Q: The target is BolA-like protein 3 from Strongyloididae: MFRHLSFSLRKLSSQVVTNMEEAVNKVLKESFPKAVKITTEDVSGGCGQHFKIYVESEEFKGKSRIQQHKLVTGALKDYISQWHAVTIDTKAI

The starting antibody Fv, numbered sequentially along each chain, is: VH: EVQLVESGGGLVQPGGSLRLSCATSGYTFSLYRVHWMRQAPGKGLEWVAGILAFNGNTSHNQRFMDRFTISVDKSTSTAYMQMNSLRAEDTAVYYCARLIRGPPPTPNQESDVWGQGTLVTVSS VL: DIQMTQSPSSLSASVGDRVTITCRASQDIIFDLNWYQQKPGKAPKLLIYYADALASGVPSRFSGSGSGTDYTLTISSLQPEDFATYYCQQDFGTPYTFGQGTKVEIK

Predicted complex (target, then binder):
């Protein structure tokens, strides 16, 4: 398989999750469907070891920062064990 | 309606092999781990292994690593556990599960969904 | 491996009783503690995750607390459907491990 996907493979790639940042964003959108902003960034220079995550959502309204982070880490339980570190920031709206 | 359904259990002689299947539906299979647990008759629960479907990342209970391997087929949304060199002490109900420690992925879904289990009996 | 020790192994109680089950981890698990209920012939059902978060659809009479190595499941007023075996489980580190279980029986 060549490094670049053809258009047909690009459509398959958009239906098939192939990178970590995309997978994490999709999990977070499923867990927080009212989120207005979700970003996931590998901040380890592409080494896949440290991710920075931001979620801005109505689902956080009335919750403390600690409770908001707990919801995010819980949603990502399947993923965090693969990483050396994670930085989470959240905003209630 | 998230479902996980185990199959492939049965009676096998010591030293034999079985392949368990975990057919999944109702959720985005690639995004979540399939975990395997077991429970010997009258005993507690034991985690065996888990696999993240999109990238094949596995975690194993080292007690079983030499004999049990897990895999996925994304095209059929199915997870597998190949069990080799089976022993009497491997007799148990085997469960597969999607385990989420947070809000359910969509309204009306549970965050933890387990299959009904499949019985593996290893006896001579 | 992180060992999980539940206490008691079994208990007898009446409907309406307050029931407390404890779970001790062999090391700090930083709130990565879940509680399951299991009835005969059925798969376990998640009650509490991350030490104190109530799972979807679980009655509010169930609650969890604790930190570090010591965690507690409380049933504030036991109901007939609560007679079951309860397991704690840590998912702080692999292998994920369960306590040996606590059987709650009718008095």
């Amino acid at each position: 398989m060549f490094r670049h996907l053809s258009f047909s493979l690009r459509k398959l790639s958009s239906q098939v999750v192939t990178n970590m940042e995309e997978a994490v964003n999709k999990v977070l959108k499923e867990s927080f469907p009212k989120a207005v902003k979700i970003t996931t960034e590998d901040v380890s220079g592409g080494c896949g070891q440290h991710f920075k995550i931001y979620v801005e959502s109505e689902e956080f309204k009335g919750k403390s920062r600690i409770q908001q982070h707990k919801l995010v880490t819980g949603a990502l339980k399947d993923y965090i064990s693969q990483w050396h570190a994670v930085t989470i920031d959240t905003k209630a709206i | 309606e998230v479902q996980l359904v185990e199959s492939g259990g049965g009676l096998v002689q010591p030293g034999g092999s079985l392949r368990l299947s975990c057919a999944t539906s109702g959720y985005t299979f690639s995004l979540y781990r399939v975990h395997w647990m077991r429970q010997a008759p009258g005993k507690g629960l034991e985690w065996v292994a888990g696999i993240l479907a999109f990238n094949g990342n596995t975690s194993h209970n080292q007690r079983f690593m030499d004999r049990f391997t897990i895999s996925v087929d994304k095209s059929t949304s199915t997870a597998y556990m190949q069990m080799n060199s089976l022993r009497a002490e491997d007799t148990a109900v085997y469960y597969c599960a999607r385990l989420i420690r947070g809000p359910p992925p969509t309204p009306n879904q549970e965050s933890d969904v387990w299959g009904q289990g499949t019985l593996v009996t290893v006896s001579s | 491996d992180i060992q999980m020790t539940q206490s008691p192994s079994s208990l007898s109680a009446s409907v309406g009783d307050r029931v407390t089950i404890t779970c001790r981890a062999s090391q700090d698990i930083i709130f990565d503690l879940n509680w399951y209920q299991q009835k005969p012939g059925k798969a376990p059902k998640l009650l509490i995750y991350y030490a104190d978060a109530l799972a979807s659809g679980v009655p509010s009479r169930f609650s969890g607390s604790g930190s570090g190595t010591d965690y507690t499941l409380t049933i504030s007023s036991l109901q007939p459907e609560d007679f079951a075996t309860y397991y704690c489980q840590q998912d702080f580190g692999t292998p994920y491990t369960f306590g040996q279980g606590t059987k709650v029986e009718i008095k």

A: All structures and outcomes here come from a structural model, so they are plausible but untested predictions.

Q: What happens in the first trial, with heavy L52N in CDR-H2 and heavy G102D in CDR-H3?

A: The variant comes out far behind the starting design in the prediction, and cannot be placed reliably on the target. Heavy L52 originally rests against target Y79, while heavy G102 grazes target G74 and A75. Losing a hydrophobic partner for the tyrosine could be costly, as could pressing a charge against that helix.

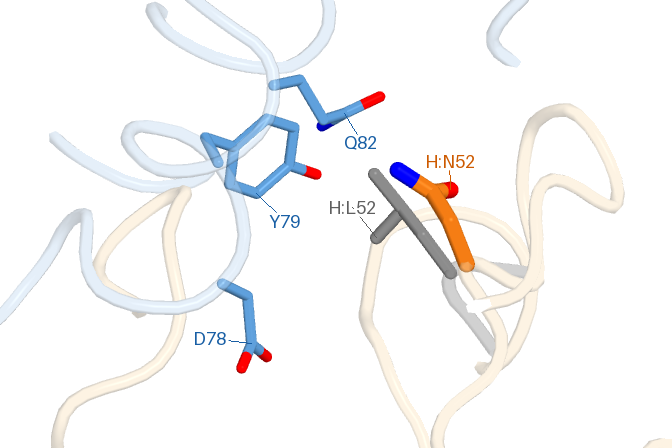
Heavy L52N, laid onto the earlier pose near target D78, Y79 and Q82, with the old side chain gray, the new one orange and the target's residues blue. These views use one predicted model apiece and draw its polar contacts as dashes; the discussion ignores those that don't recur across predictions.

Q: What about heavy Y32R, T58I and P107S, with light F31D?

A: This set comes out ahead in the prediction and becomes the current lead. In CDR-H1, heavy Y32 lies against target V27 and hydrogen-bonds to target E30, whereas arginine forms a salt bridge with E30. Light 31, in CDR-L1, gains a salt bridge to target K70. Heavy 58 and 107 make no lasting contact either way. The new charge pairs may outweigh lost contacts at heavy P103 and light D91, though no substitution is tested alone.

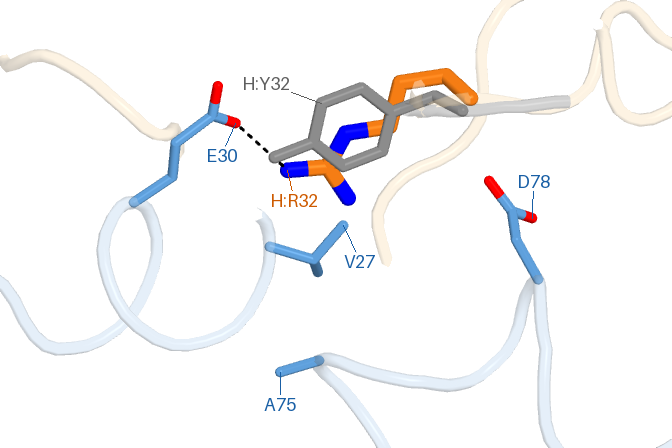
Heavy Y32R with target V27, E30, A75 and D78.

Q: How do heavy R32I, R33Y, F54W and N57H fare?

A: They land far behind the current lead, without a dependable predicted pose. Isoleucine cannot keep the salt bridge to target E30. The other changes disturb heavy R33, which hydrogen-bonds with target D78, heavy F54, which covers target V17, N19, M20 and A23, and heavy N57, which meets target Q82. The larger rings may not fit, but blame cannot be divided.

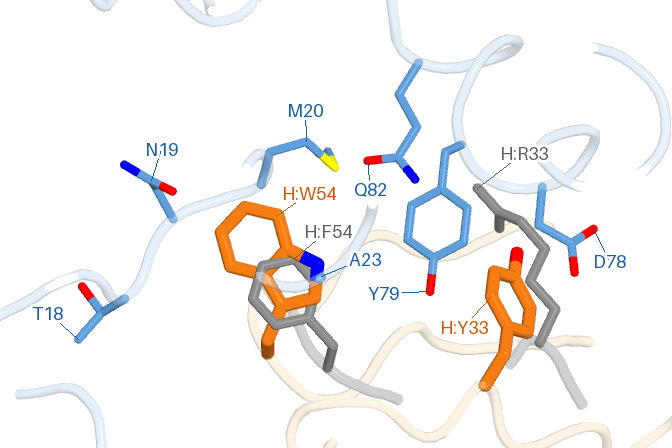
Heavy F54W and R33Y near target M20, A23, D78 and Y79.

Q: And heavy T28I and F54Y, with light Y50F and D91Q?

A: The prediction puts them behind, in a shifted pose. Heavy Y54 adds hydrogen bonds to the backbone of target N19 and M20 but leaves target A23. In CDR-L3, light Q91 loses the aspartate's backbone hydrogen bond to target K77. Heavy 28 stays peripheral, and light 50 still touches target K70. Heavy R32 also swaps target E30 for D78, so the new bonds may come at the expense of the overall fit.

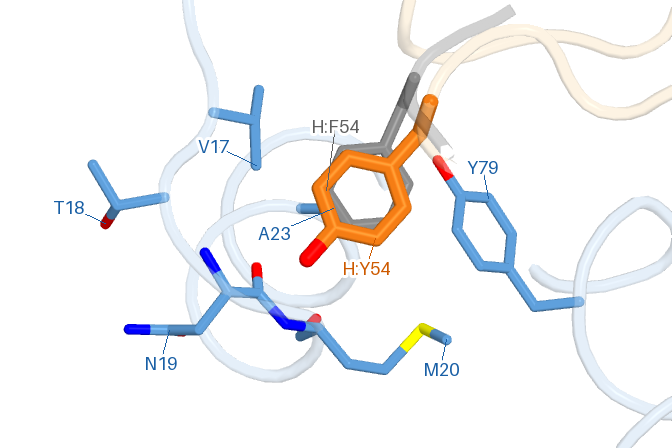
Heavy F54Y with target V17, N19, M20, A23 and Y79.

Q: What do light D31N and D91K do?

A: This pair also comes out behind. Light 31 loses its salt bridge to target K70. Light 91 keeps its backbone hydrogen bond to target K77, but now brings a positive charge toward that lysine, which is probably unfavorable. Heavy R101 also replaces heavy R32 as the partner of target E30.

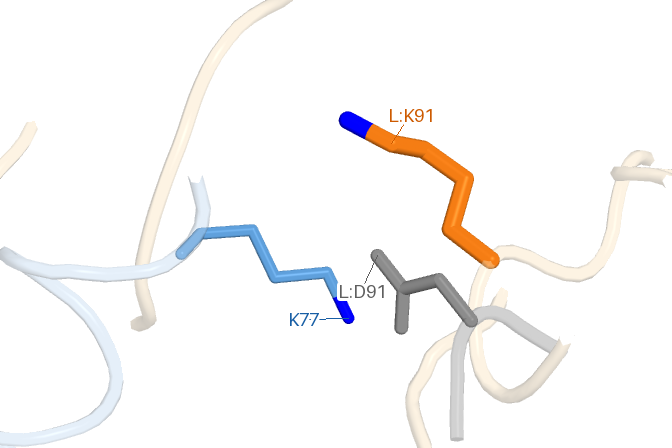
Light D91K beside target K77.

Q: Where do heavy L31D and R101E leave the design?

A: Far behind in the prediction, with no trustworthy placement. Heavy L31, in CDR-H1, nestles against A23, K26 and V27 on a target helix, a largely nonpolar surface that should suit aspartate poorly. Heavy R101, in CDR-H3, only skims target G74, A75 and K77, so the contacts say less about its charge reversal.

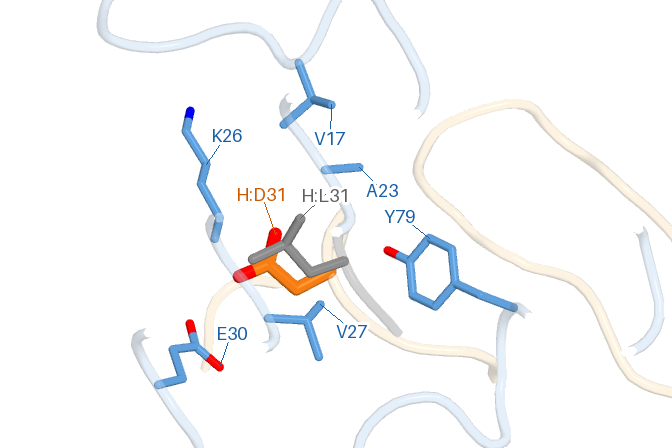
Heavy L31D, laid onto the earlier pose near target A23, K26, V27 and Y79.

Q: What comes of heavy L31I, H35F and R101K, with light D31S?

A: The variant falls behind and its pose moves. Heavy I31 keeps the leucine's contacts and adds target V17. However, heavy K101 sits close to the like charge of target K77, light S31 gives up target K70, and heavy F35 loses a faint contact with target D78. These changes look more suspect than the isoleucine.

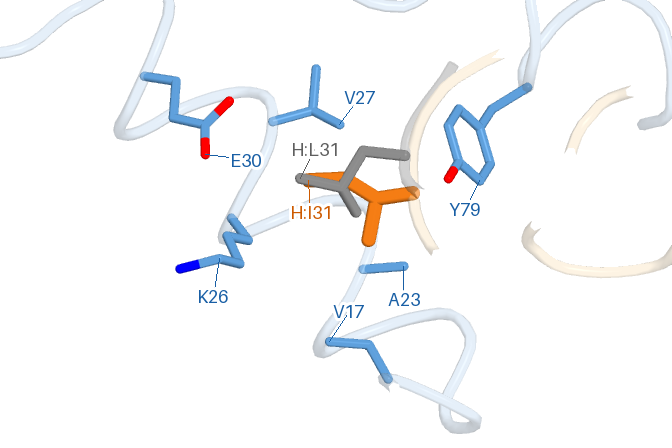
Heavy L31I with target V17, A23, K26, V27 and Y79.

Q: What about heavy S30R and N57P, with light D31T and Y50K?

A: The model ranks them far behind and finds no convincing pose. Light Y50, in CDR-L2, leans on target K70, so a lysine there may be repelled, especially without the acid at light 31. Proline could distort CDR-H2 beside target Q82, and arginine adds bulk where heavy S30 brushes target V17 and Y79.

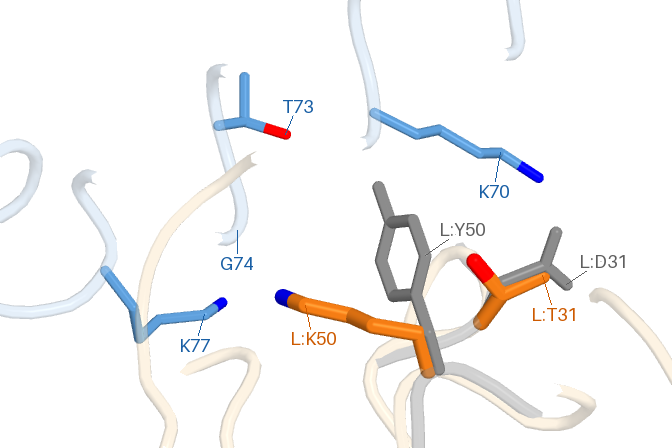
Light Y50K and D31T, laid onto the earlier pose near target K70, T73, G74 and K77.

Q: How does heavy P105W do with light D31R?

A: It comes out about level, so the current lead stays. In CDR-H3, heavy P105 touches target E30, whereas tryptophan reaches target F32, E59, K63 and L71 and hydrogen-bonds to the backbone of target S31. Light R31 loses the bridge to target K70. The effects may cancel, or neither may matter much.

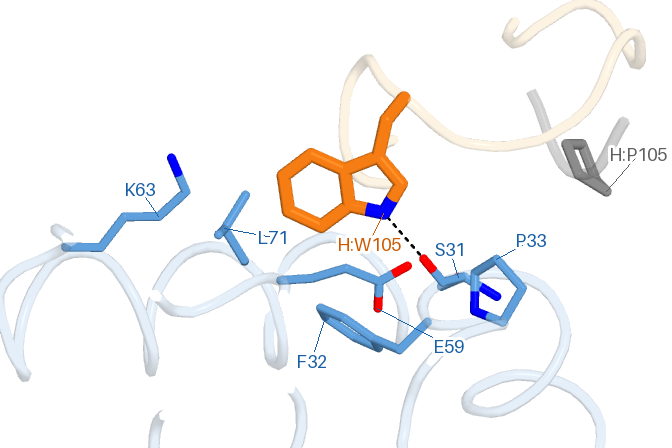
Heavy P105W near target S31, F32, E59, K63 and L71, with the old binder laid onto the new pose.

Q: And heavy I58T, G102L and S111R, with light D31F?

A: Again the prediction is roughly even. Heavy L102 gains contact with target K70, L71 and G74, while heavy 58 and 111 remain out of contact. The pose shifts, and the light chain loses its salt bridges to target K70 and K77. New hydrophobic contact may compensate, but nothing is carried forward.

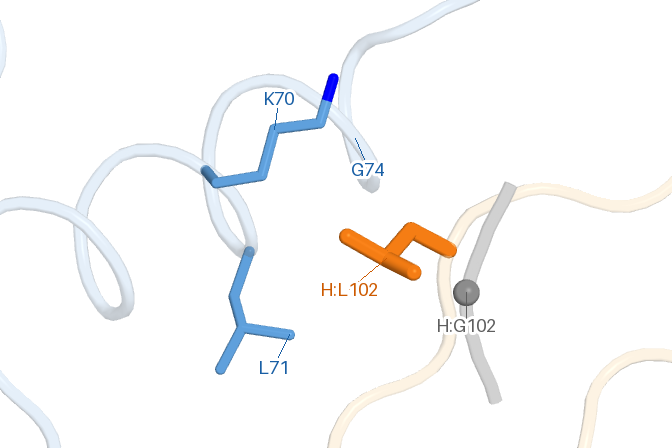
Heavy G102L with target K70, L71 and G74.

Q: What is the outcome of heavy L52F and P105V?

A: They come out behind. Phenylalanine extends heavy 52 from target Y79 to D78 and Q82, while heavy V105 only brushes target E30 and S31. The contacts do not clearly explain the setback, and touching more residues need not mean fitting better.

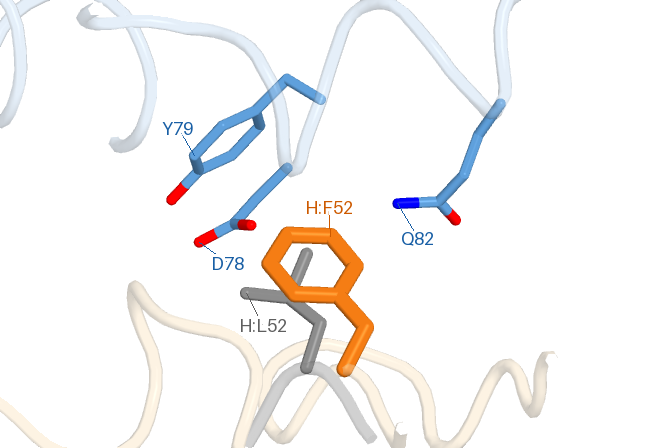
Heavy L52F with target D78, Y79 and Q82.

Q: What follows from heavy P105A and E110L?

A: The prediction puts this pair ahead, making it the current lead. Heavy A105 lets go of target E30, while heavy L110, also in CDR-H3, now lightly touches target E30 and S31. Heavy P103 gains contact with target S31 and F32. Removing an acid near E30, or freeing the loop of a proline, may help it settle.

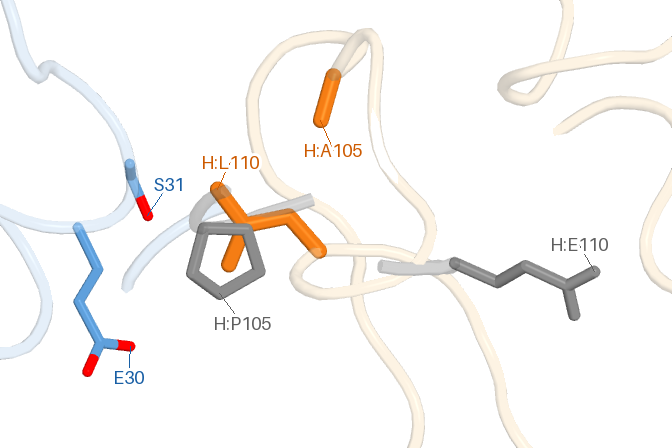
Heavy E110L and P105A near target E30 and S31, with the old binder laid onto the new pose.

Q: What about heavy S30A and light D31E?

A: They finish about level, and neither is kept. Heavy A30 sits more closely against target V17 than serine does, while light E31 fails to hold the bridge to target K70 despite keeping the charge. That bridge seems dispensable, since several level variants lack it.

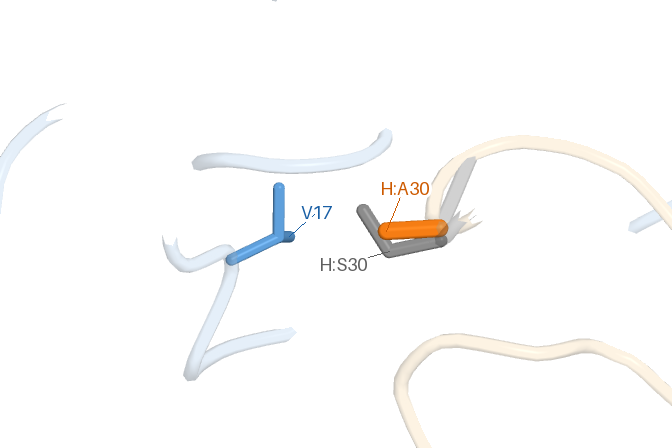
Heavy S30A beside target V17.

Q: How do heavy L52F, N57L, P103V and L110H compare?

A: This variant trails in the prediction. Heavy F52 retains target Y79 and joins heavy L57 against target Q82. Heavy V103 loses most of the proline's hold on target S31, F32 and L71, and heavy H110 has no stable contact. A looser CDR-H3 may be responsible, though L52F also appears in an earlier variant that falls behind.

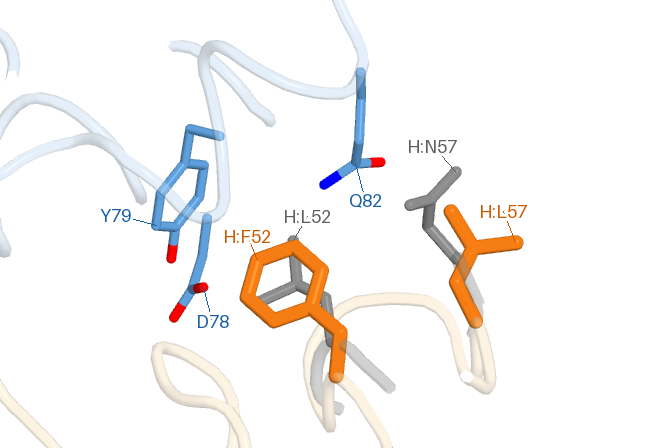
Heavy L52F and N57L with target D78, Y79 and Q82.

Q: And heavy L31S, R101S and G102R, with light F92L?

A: These come out far behind. Heavy S31 keeps the backbone hydrogen bond to target Y79 but no longer reaches target V27. Heavy S101 largely gives up target G74 and K77, and heavy R102 puts a positive charge near K77. Light 92 stays marginal. Lost hydrophobic contact and repulsion probably both contribute.

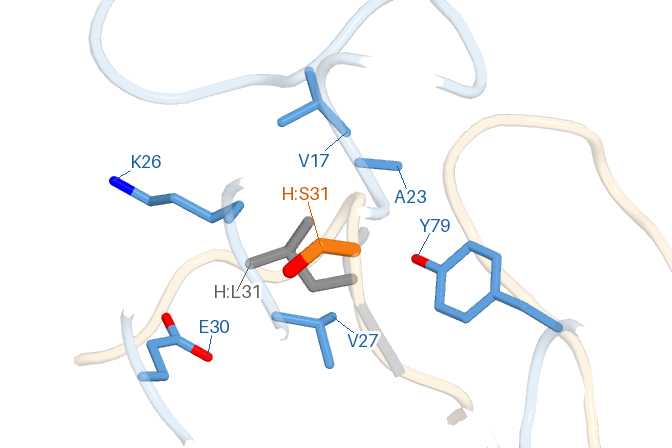
Heavy L31S with target V17, A23, K26, V27 and Y79.

Q: What happens with heavy L52V and F54D?

A: The prediction places them far behind. Heavy V52 hardly reaches target Y79, and heavy D54 loses all of the ring's contacts with target V17, N19, M20, A23 and Y79. This suggests that the mostly hydrophobic patch needs sizeable nonpolar side chains from CDR-H2.

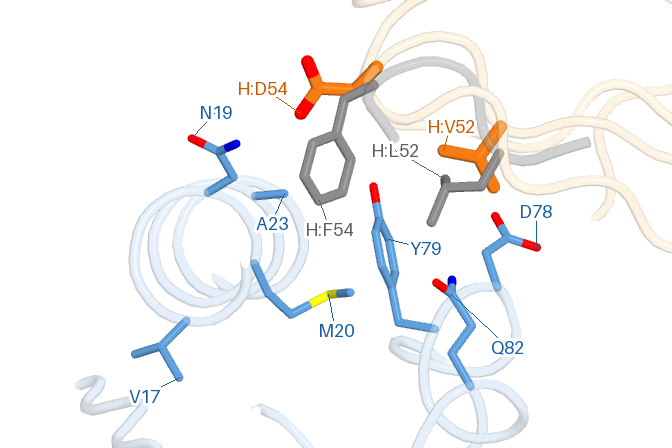
Heavy F54D and L52V near target V17, M20, A23 and Y79.

Q: What about heavy S30F, R32E, L52Q and F54L?

A: The variant drops far behind, and its placement is unresolved. Heavy E32 would face target E30 with a like charge instead of a salt bridge. Heavy Q52 and L54 probably weaken the cover over target Y79 and M20, while heavy F30 may crowd target V17.

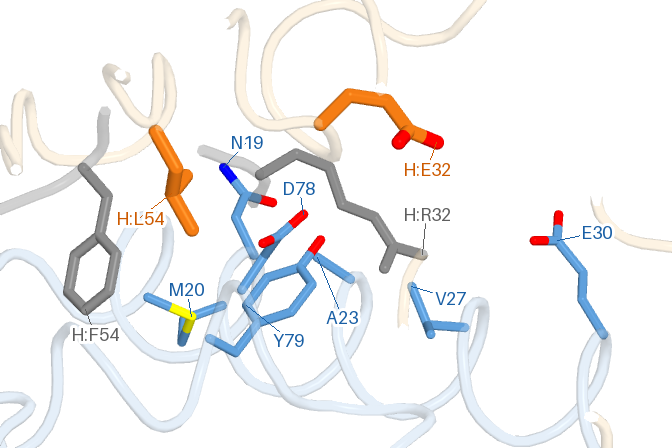
Heavy F54L and R32E near target M20, A23, V27, E30 and Y79.

Q: How do heavy L31R, R33K and S59G fare with light Y50F?

A: They come out far behind in the prediction. Heavy R31 gains a salt bridge to target E30 but leaves target V17 and A23. Heavy K33 loses the arginine's hydrogen bond to the backbone of target D78, and light F50, lacking a hydroxyl, loses one to the backbone of target G74. Heavy G59 drops a faint contact with target S81. The new bridge apparently cannot repay these losses.

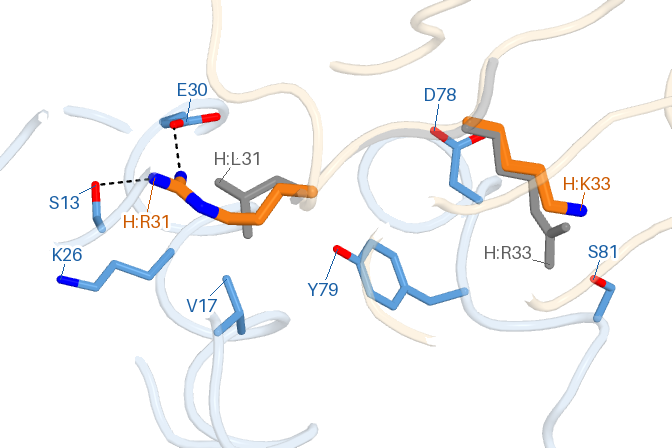
Heavy L31R and R33K with target V17, K26, E30, D78 and Y79.

Q: Which design is best overall?

A: The one carrying heavy Y32R, T58I, P105A, P107S and E110L with light F31D. It comes out ahead of the start, with a confidently predicted interface.

Its sequence is: VH: EVQLVESGGGLVQPGGSLRLSCATSGYTFSLRRVHWMRQAPGKGLEWVAGILAFNGNISHNQRFMDRFTISVDKSTSTAYMQMNSLRAEDTAVYYCARLIRGPPATSNQLSDVWGQGTLVTVSS VL: DIQMTQSPSSLSASVGDRVTITCRASQDIIDDLNWYQQKPGKAPKLLIYYADALASGVPSRFSGSGSGTDYTLTISSLQPEDFATYYCQQDFGTPYTFGQGTKVEIK

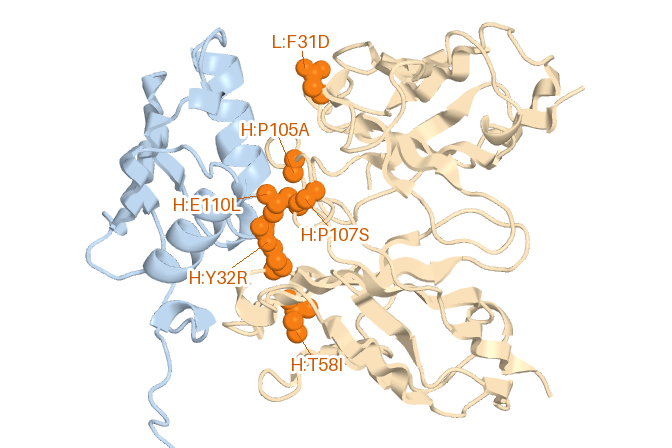
The final complex, with the target pale blue, the binder pale orange and side chains that differ from the start as orange spheres.

Q: What does this target want from a binder?

A: The predictions favor hydrophobic cover over target V17, M20, A23, V27 and Y79, supplied by leucines at heavy 31 and 52 and phenylalanine at heavy 54. Around it, they favor arginines at heavy 32 and 33 for target E30 and D78, and asparagines at heavy 55 and 57 beside target Q82. In CDR-H3, they favor heavy R101 along target G74 and K77, and heavy P103 against target S31, F32 and L71, with alanine at heavy 105 and leucine at heavy 110. Light D32 and D91 suit target K77, and light Y50 offers a hydroxyl to target G74, while the acid at light 31 looks optional.

Because substitutions come in groups, individual preferences remain inferences. The predictions argue against small or charged residues on the hydrophobic patch, an acid facing target E30, and added positive charge close to target K77.